# Reading a nanobody interface on a HicB-like antitoxin

The target was the HicB-like antitoxin of toxin-antitoxin system domain-containing protein.

Target sequence: MIELEYSLIIEATEEPDYFGFYSPDLEGFTGIGHSVEDCLYKAKWGMIEHVDLLKEQGLPVPPKNPDPKIIIQNEQRLESVTS

Starting nanobody, numbered sequentially rather than by an antibody scheme: QVQLQESGGGLVQAGGSLRLSCAASGRTSSIAIMGWYRQAPGKEREFVATIAIFGRTNYADSVKGRFTISRDNAKNTVYLQMNSLKPEDTAVYYCAAPSPDRVSILLKKPEDYAYWGQGTQVTVSS

Co-folded model of the target and the binder:
């Protein structure tokens, strides 16, 4: 069971082996995985690295999310508001 | 593992425009962040702009409002549209990417970037 300190959003794309991910709790944390499992693995270690970089750079570390969510959703598309 | 190739450099008069391209090839499917750096003669490499796979961008203050970074994921290509060019924009422009599994845009130092193109010369005449 993967335990994350921050929420994770995984976006599926039209390509079956291409997923994007980011966190609403961690600005500037983003990655690509080749499966949901790959994204979870990269996110676990990547969140640790991102927090360490925040500390090293003297930037605010966001508080741990007391109830982090893992959400799998479709890739968001820009919708035209003209016509 | 990843090869980056810049193009589009050249000579342009002050006030003019130029568009740079960076084509990525090889194992590009894990690269979430790409950026542009520049190096003027006798100076260190300087951050210009970055773009994340999901559209977040960041710009150096000196180019904000004049340069636009964009991305065509289908072509694995990043562009730098440079408008209102000044003589101080004269430099070799480099495309760069961190190691494929890196997931933080806080990687700002040139040392954190694993892949670099050969560079393309931009010269802005007064």
């Amino acid at each position: 069971m993967i335990e994350l300190e921050y929420s994770l959003i995984i976006e599926a794309t039209e390509e079956p082996d291409y997923f994007g991910f980011y966190s609403p709790d961690l600005e500037g944390f983003t990655g690509i995985g080749h499966s949901v499992e790959d994204c979870l693995y990269k996110a676990k270690w990547g969140m640790i690295e991102h927090v360490d970089l925040l500390k090293e750079q003297g930037l605010p570390v966001p508080p741990k999310n007391p109830d982090p969510k893992i959400i799998i959703q479709n890739e968001q598309r820009l919708e035209s508001v003209t016509s | 593992q990843v090869q980056l190739q810049e193009s589009g450099g050249g000579l342009v008069q002050a006030g003019g425009s130029l568009r740079l391209s960076c084509a990525a090839s090889g194992r590009t499917s894990s690269i979430a962040i790409m950026g542009w750096y520049r190096q003027a003669p006798g100076k260190e490499r300087e951050f210009v702009a970055t773009i994340a796979i999901f559209g977040r961008t960041n710009y150096a203050d000196s180019v904000k409002g004049r340069f636009t970074i964009s991305r065509d994921n289908a072509k694995n290509t990043v562009y730098l549209q440079m408008n209102s060019l000044k003589p101080e924009d004269t430099a070799v422009y480099y495309c760069a990417a961190p190691s494929p599994d890196r997931v933080s845009i806080l990687l700002k130092k040139p040392e954190d970037y694993a892949y670099w193109g050969q560079g393309t010369q931009v010269t802005v005449s007064s």

All structures here were modelled, so every effect on binding is a prediction rather than a measurement.

## CDR3 against a target helix

The first round made the change S104L, and the variant ranked far lower than the starting design. Ser104, in the binder's CDR3 loop, had rested against His50 of a target helix and formed a hydrogen bond with it. With leucine there, the nanobody could not be placed reliably on the target. Leucine is larger and has no hydroxyl, so crowding, loss of the hydrogen bond or both may have been responsible. The starting sequence remained the working design.

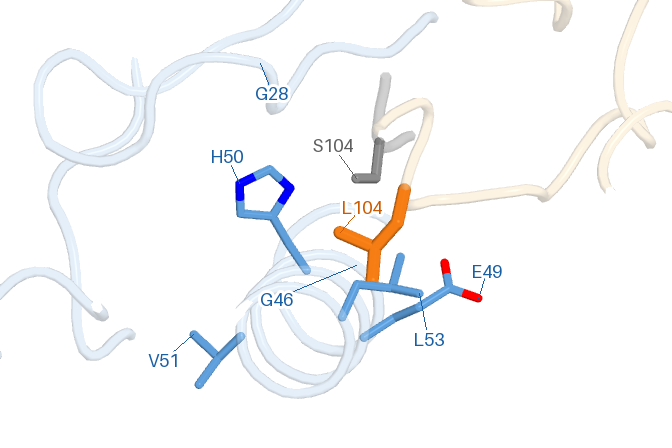
S104L is overlaid on the earlier design's pose near target Glu49, His50 and Leu53, with the old side chain gray, the new one orange and target residues blue. Throughout, dashed lines are the polar contacts of just the one model drawn; the discussion ignores those that don't recur across predictions.

With L106F, the modelled interaction stayed about as strong as before. Binder Leu106 had lain against target His50, Leu53 and Leu54, while its backbone formed a hydrogen bond with Gln57. Phenylalanine preserved all of this and also reached target Leu59. This largely nonpolar patch seemed to accept either hydrophobic side chain, but the added contact brought no clear benefit, and leucine stayed.

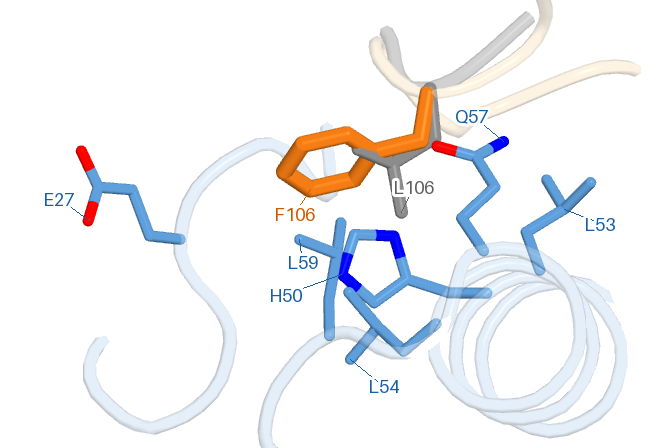
L106F is shown among target His50, Leu53, Leu54, Gln57 and Leu59.

## CDR1 beside the target strand

The change I33T ranked lower than the working design. Both isoleucine and threonine at this CDR1 position only grazed target Thr30, so the direct contact explained little. Elsewhere, binder Ala32 and Val103 lost their packing against Thr30, while binder Ile53 gained a contact with target Tyr18. Isoleucine may have helped to position the neighbouring loops, and it was retained.

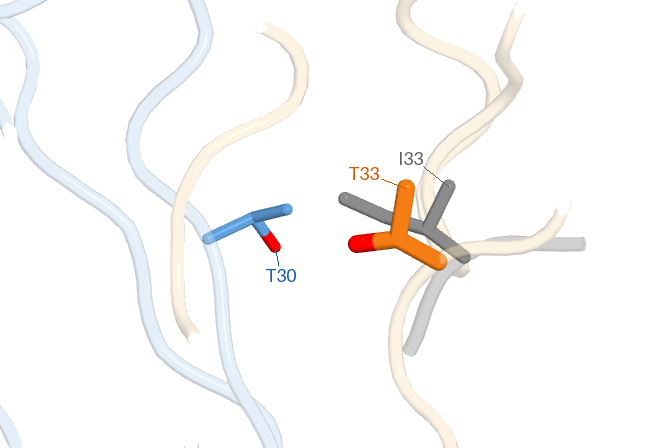
I33T is shown beside target Thr30.

S30T was predicted to be tolerated, with no real gain, and was not carried forward. Binder Ser30 had formed a hydrogen bond with target His34, whereas threonine merely brushed target Ile32. Binder Ala32 also lost its contact with the target's Thr30. Since the ranking held without the His34 bond, that bond probably contributed little, as is common when water can take the place of a polar partner.

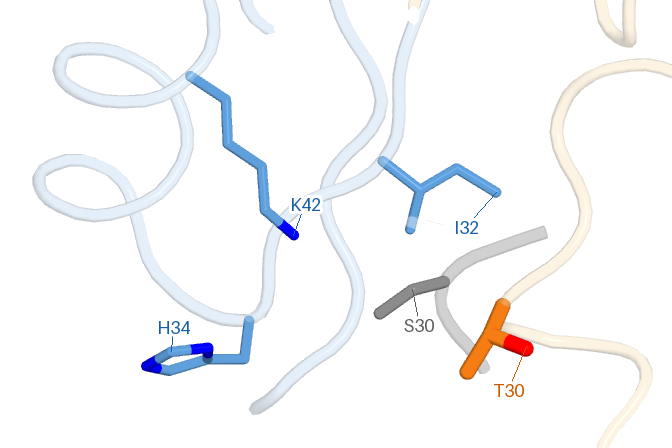
S30T is shown with target Ile32, His34 and Lys42.

The next round, A32Y, weakened the modelled interaction. Binder Ala32 had sat against target Thr30, Gly31 and Ile32, and the much larger tyrosine touched the same residues. The backbone of binder Ser29 gained a hydrogen bond to target Tyr18, but binder Ile53 came away from target Ile32. One reading is that the ring displaced its neighbours without finding new surface of its own. Alanine was kept.

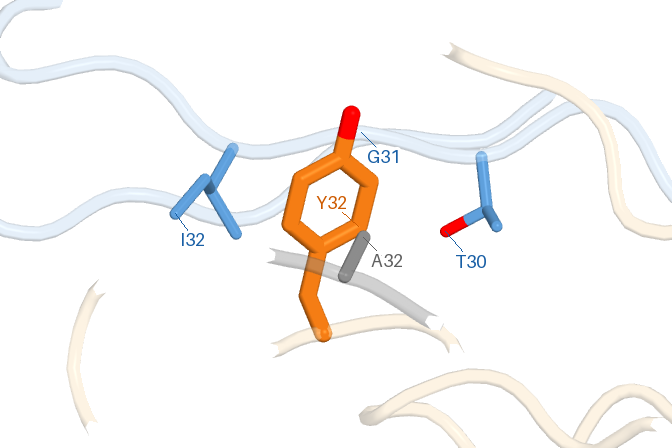
A32Y is shown against target Thr30, Gly31 and Ile32.

## The centre of CDR3

S104V scored far below the working design. The serine's hydrogen bond and close fit with target His50 gave way to a complex too uncertain to interpret. Valine is smaller than leucine, but it branches next to the backbone and likewise lacks a hydroxyl. Even a modest nonpolar replacement therefore seemed unsuited to this site.

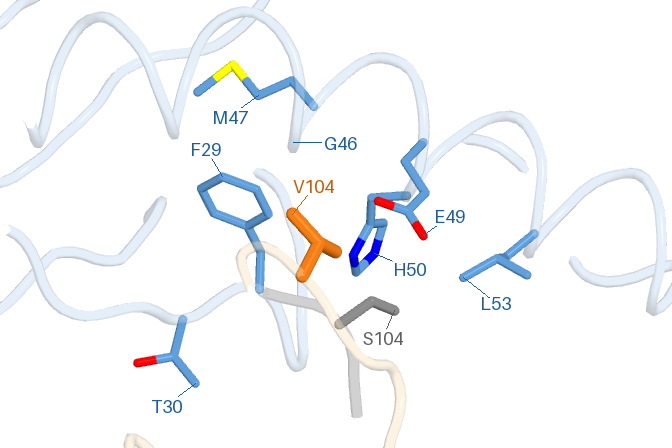
S104V is shown near target Phe29, Gly46, Glu49 and His50.

S104P was predicted to be severely damaging. Where serine had engaged target His50, there was again no dependable binding arrangement from which to read new contacts. Proline is compact, but it removes both the hydroxyl and the backbone NH, and it restricts the shape of the loop. That restriction could have mattered because the flanking binder residues, Val103 and Ile105, both formed hydrogen bonds with the target's backbone. Ser104 stayed.

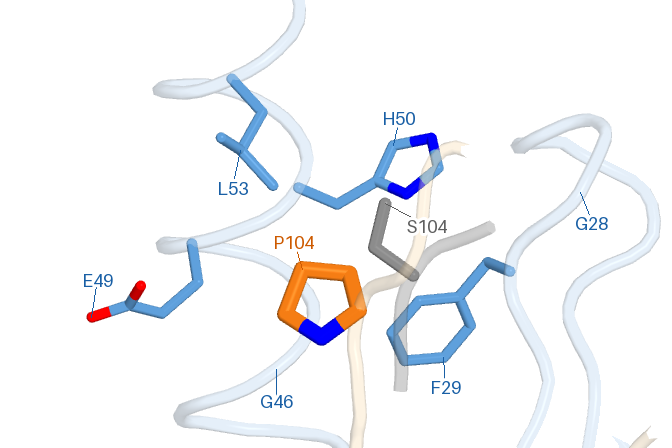
S104P is shown with target Gly28, Phe29, Glu49 and His50.

One position along, I105S ranked lower and was set aside. Binder Ile105 had covered target Gly28 and shared a backbone-to-backbone hydrogen bond with it. Serine kept the contact and the bond, and even added a side-chain hydrogen bond to the Gly28 backbone. The contacts alone did not explain the decline. Perhaps isoleucine buried more nonpolar surface, and the new bond did not repay the cost of taking a hydroxyl out of water.

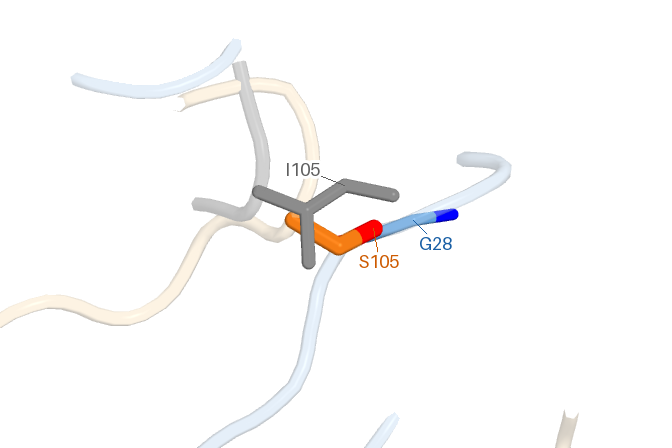
I105S is shown next to target Gly28.

The modelled interaction got weaker with R102Q. Binder Arg102 had formed a salt bridge with target Glu49, but the shorter, neutral glutamine made only glancing contact with Glu49 and Thr30. Binder Ala32 also lost its packing on target Thr30. That loss had been tolerated with S30T, which made the missing charge pair the likelier cause. Arginine remained in the working design.

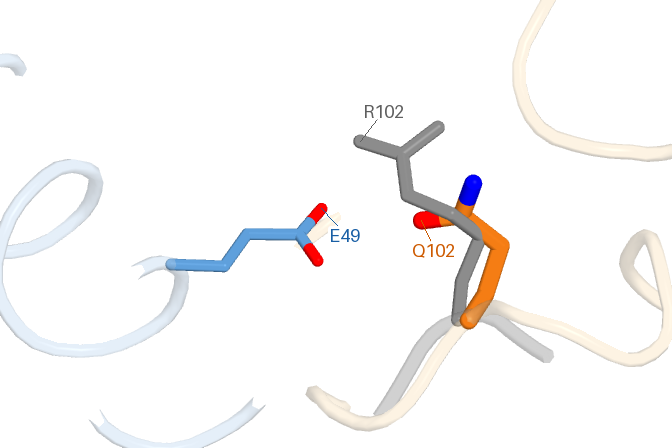
R102Q is shown with target Glu49.

## The rim near target Tyr18 and Lys42

S29Y ranked about level with the working design. Binder Ser29, in CDR1, had hardly reached target Tyr18 and Ile32. Tyrosine settled against Tyr18 and formed a hydrogen bond to it through its own backbone. Aromatic side chains often pair well, but this pairing apparently added little overall, and the change was not adopted.

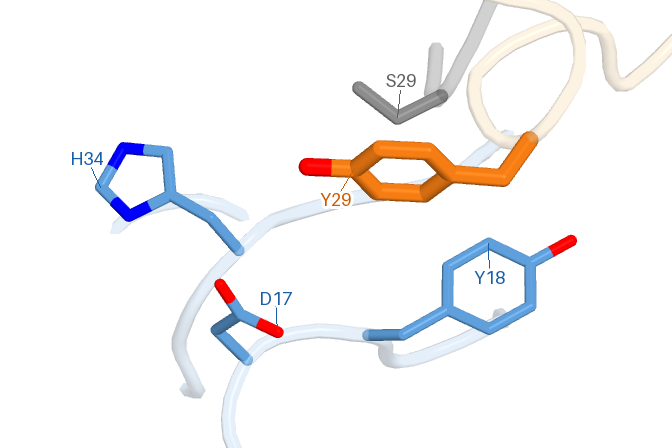
S29Y is shown near target Asp17, Tyr18 and His34.

D101Q, in CDR3, left the modelled interaction essentially unchanged. Binder Asp101 had been only marginally in contact with target Lys42, and the same was true of glutamine, while binder Arg102 gained some packing against target Glu49. Aspartate and lysine carry opposite charges, but they had formed no salt bridge in this model, so there may have been little to lose. Aspartate stayed.

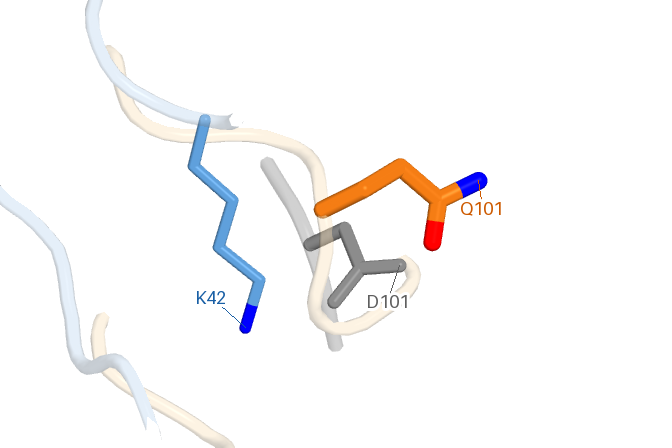
D101Q is shown beside target Lys42.

## CDR2 at target Thr30

A52D was predicted to be advantageous and entered the working design. Binder Ala52 had simply rested against target Thr30. Aspartate kept that contact and added a hydrogen bond to it, a natural pairing for a carboxylate and a threonine. Nearby, binder Arg56 gained a hydrogen bond to the backbone of target Phe29, while binder Ala32 lost contact with Thr30. The new polar interactions plausibly outweighed the lost packing, although their separate contributions could not be told apart.

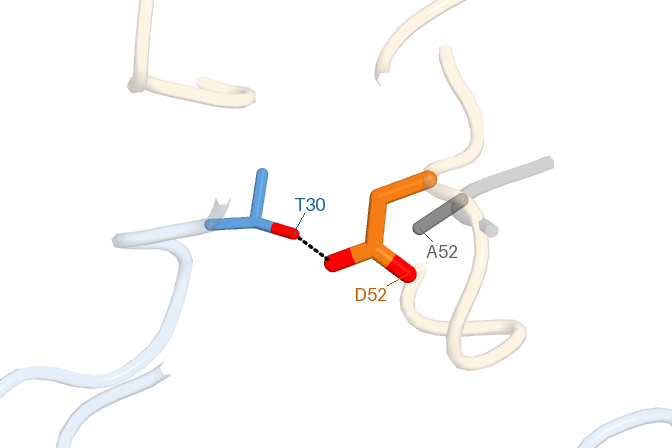
A52D is shown with target Thr30.

## CDR3 between the target's loop and helix

Made on the design that now carried A52D, L106D ranked far lower and was discarded. Binder Leu106 had been lying across target His50, Leu53, Leu54 and Leu59, with its backbone bonded to Gln57. Aspartate left the nanobody without a trustworthy placement. Together with the tolerance for phenylalanine, this suggested that the leucine-rich patch needed a hydrophobic partner and offered little to compensate a buried charge.

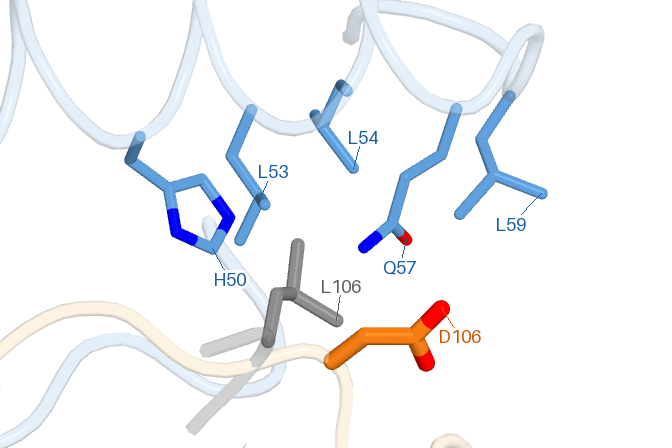
L106D is shown among target His50, Leu53, Leu54, Gln57 and Leu59.

V103S scored above the working design and was carried forward alongside A52D. Binder Val103 had contacted target Phe21, Phe29, Thr30 and Gly46, with a backbone-to-backbone hydrogen bond to Thr30. Serine retained that bond but packed only against Phe29 and Gly46. In exchange, its hydroxyl bonded to the backbone of Thr30, and its own backbone bonded to target Glu49. The added hydrogen bonds, perhaps made possible by removing valine's branch, appeared to more than offset the reduced packing.

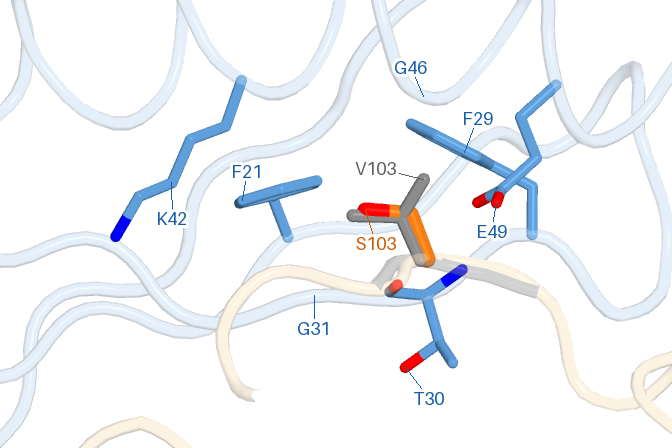
V103S is shown with target Phe21, Phe29, Thr30, Gly46 and Glu49.

S104Y made the modelled interaction much weaker, and serine was retained. The nanobody shifted on the target, and tyrosine gave up the serine's contacts with target His50. It lay instead against target Phe29, Gly46 and Glu49, bonding to Glu49 and, backbone to backbone, to Thr30. Binder Phe54 gained a contact with target Glu11, but binder Ser30 lost target His34, and binder Asp101 lost the packing and salt bridge it had by then formed with target Lys42. Tyrosine seemed to have moved into the place of residue 103, as though it could not fit at its own.

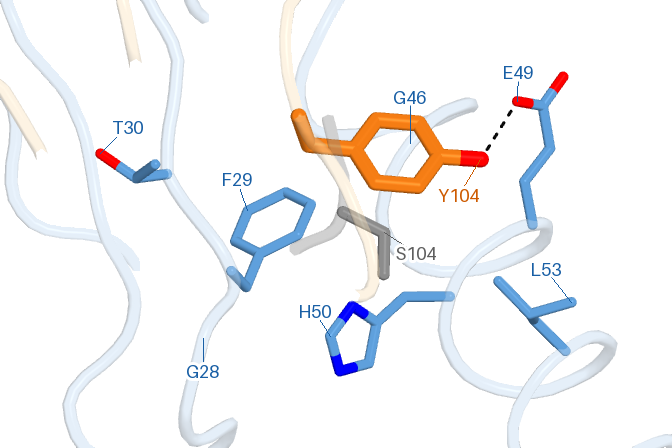
S104Y is shown near target Phe29, Thr30, Gly46, Glu49 and His50.

L107F was predicted to be damaging. Binder Leu107 had made a simple hydrophobic contact with target Leu53, and phenylalanine kept it while extending to target Glu49. No lost contact accounted for the result. The rigid ring may have fitted less well or sat unfavourably beside the charged glutamate, and leucine stayed.

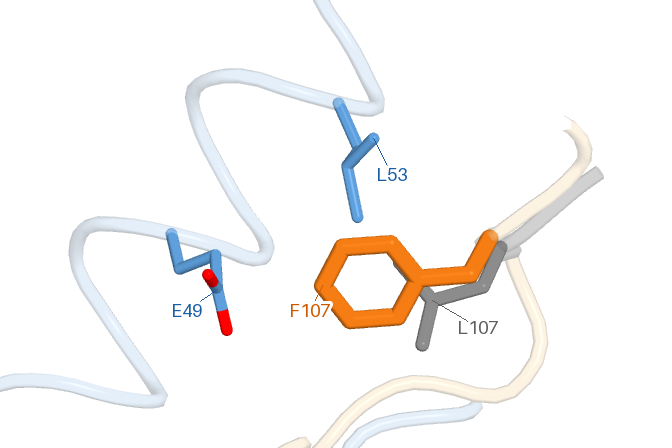
L107F is shown beside target Glu49 and Leu53.

With S103F the modelled interaction got stronger, and phenylalanine replaced serine in the working design. Binder Ser103 had packed against target Phe29 and Gly46, whereas phenylalanine also reached Phe21, Thr30, Gly31 and Lys42. The hydroxyl's hydrogen bond disappeared, but the bonds from the binder backbone to target Thr30 and Glu49 survived. Binder Asp101 lost its packing and salt bridge with Lys42. Filling this partly aromatic pocket while preserving the backbone bonds was apparently worth those losses.

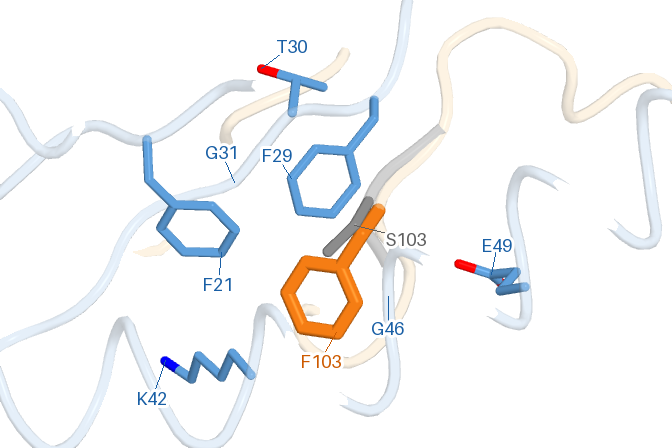
S103F is shown among target Phe21, Phe29, Thr30, Gly31, Lys42 and Gly46.

F103L ranked lower, so phenylalanine remained. Leucine kept the same backbone hydrogen bonds and most of the packing, losing only target Gly31. A broad, flat ring may have matched the surface at Gly31 and the target's Phe21 and Phe29 better than a branched chain did. Since serine had outranked valine, neither size nor hydrophobicity alone explained this position, and shape and backbone bonding probably both counted.

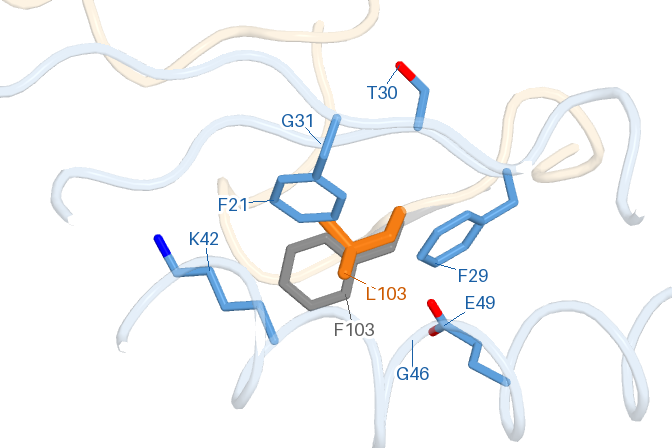
F103L is shown with target Phe21, Phe29, Thr30, Gly31, Lys42 and Gly46.

## CDR1 near target His34

S30F scored about the same as the working design and was not taken up. The hydrogen bond from binder Ser30 to target His34 was lost, and phenylalanine only skimmed target Ile32. As with threonine, the result suggested a permissive position whose hydrogen bond was dispensable.

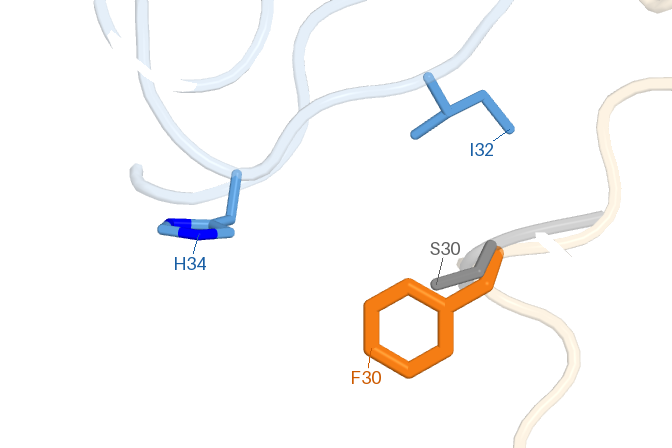
S30F is shown near target Ile32 and His34.

## The interface as a whole

The best design carried A52D/V103F, with position 103 having passed through serine. It ranked far higher than the starting nanobody, and its interface was predicted with confidence.

Final sequence: QVQLQESGGGLVQAGGSLRLSCAASGRTSSIAIMGWYRQAPGKEREFVATIDIFGRTNYADSVKGRFTISRDNAKNTVYLQMNSLKPEDTAVYYCAAPSPDRFSILLKKPEDYAYWGQGTQVTVSS

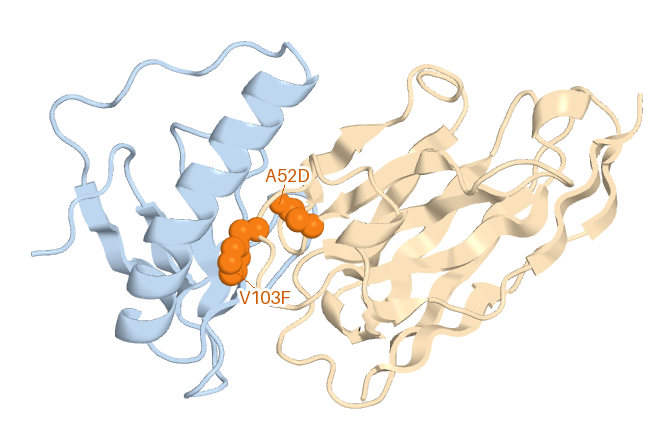
The final complex is shown with the target pale blue, the binder pale orange and the side chains changed by A52D/V103F as orange spheres.

The predictions favoured a binder whose CDR3 carried the interface, with the backbone at positions 103 and 105 bonded to the backbone of target Thr30 and Gly28. They favoured an aromatic ring at 103 for the pocket lined by target Phe21 and Phe29, and a small, hydrogen-bonding serine at 104 against target His50. Around these, they preferred a positive arginine at 102 for target Glu49, isoleucine at 105, a hydrophobic leucine or phenylalanine at 106, and leucine at 107. In CDR2, aspartate at 52 supplied a polar partner for target Thr30.

The changes most strongly disfavoured were every replacement tried for binder Ser104 and a negative charge at 106. The predictions also argued against tyrosine at 32, small polar residues at 33 or 105, a neutral glutamine at 102 and phenylalanine at 107. Binder positions 29, 30 and 101 tolerated the changes tried but gained nothing from them. Extra contacts alone did not ensure a higher rank, and the predicted gains came from better hydrogen bonding or pocket filling around target Phe29 and Thr30.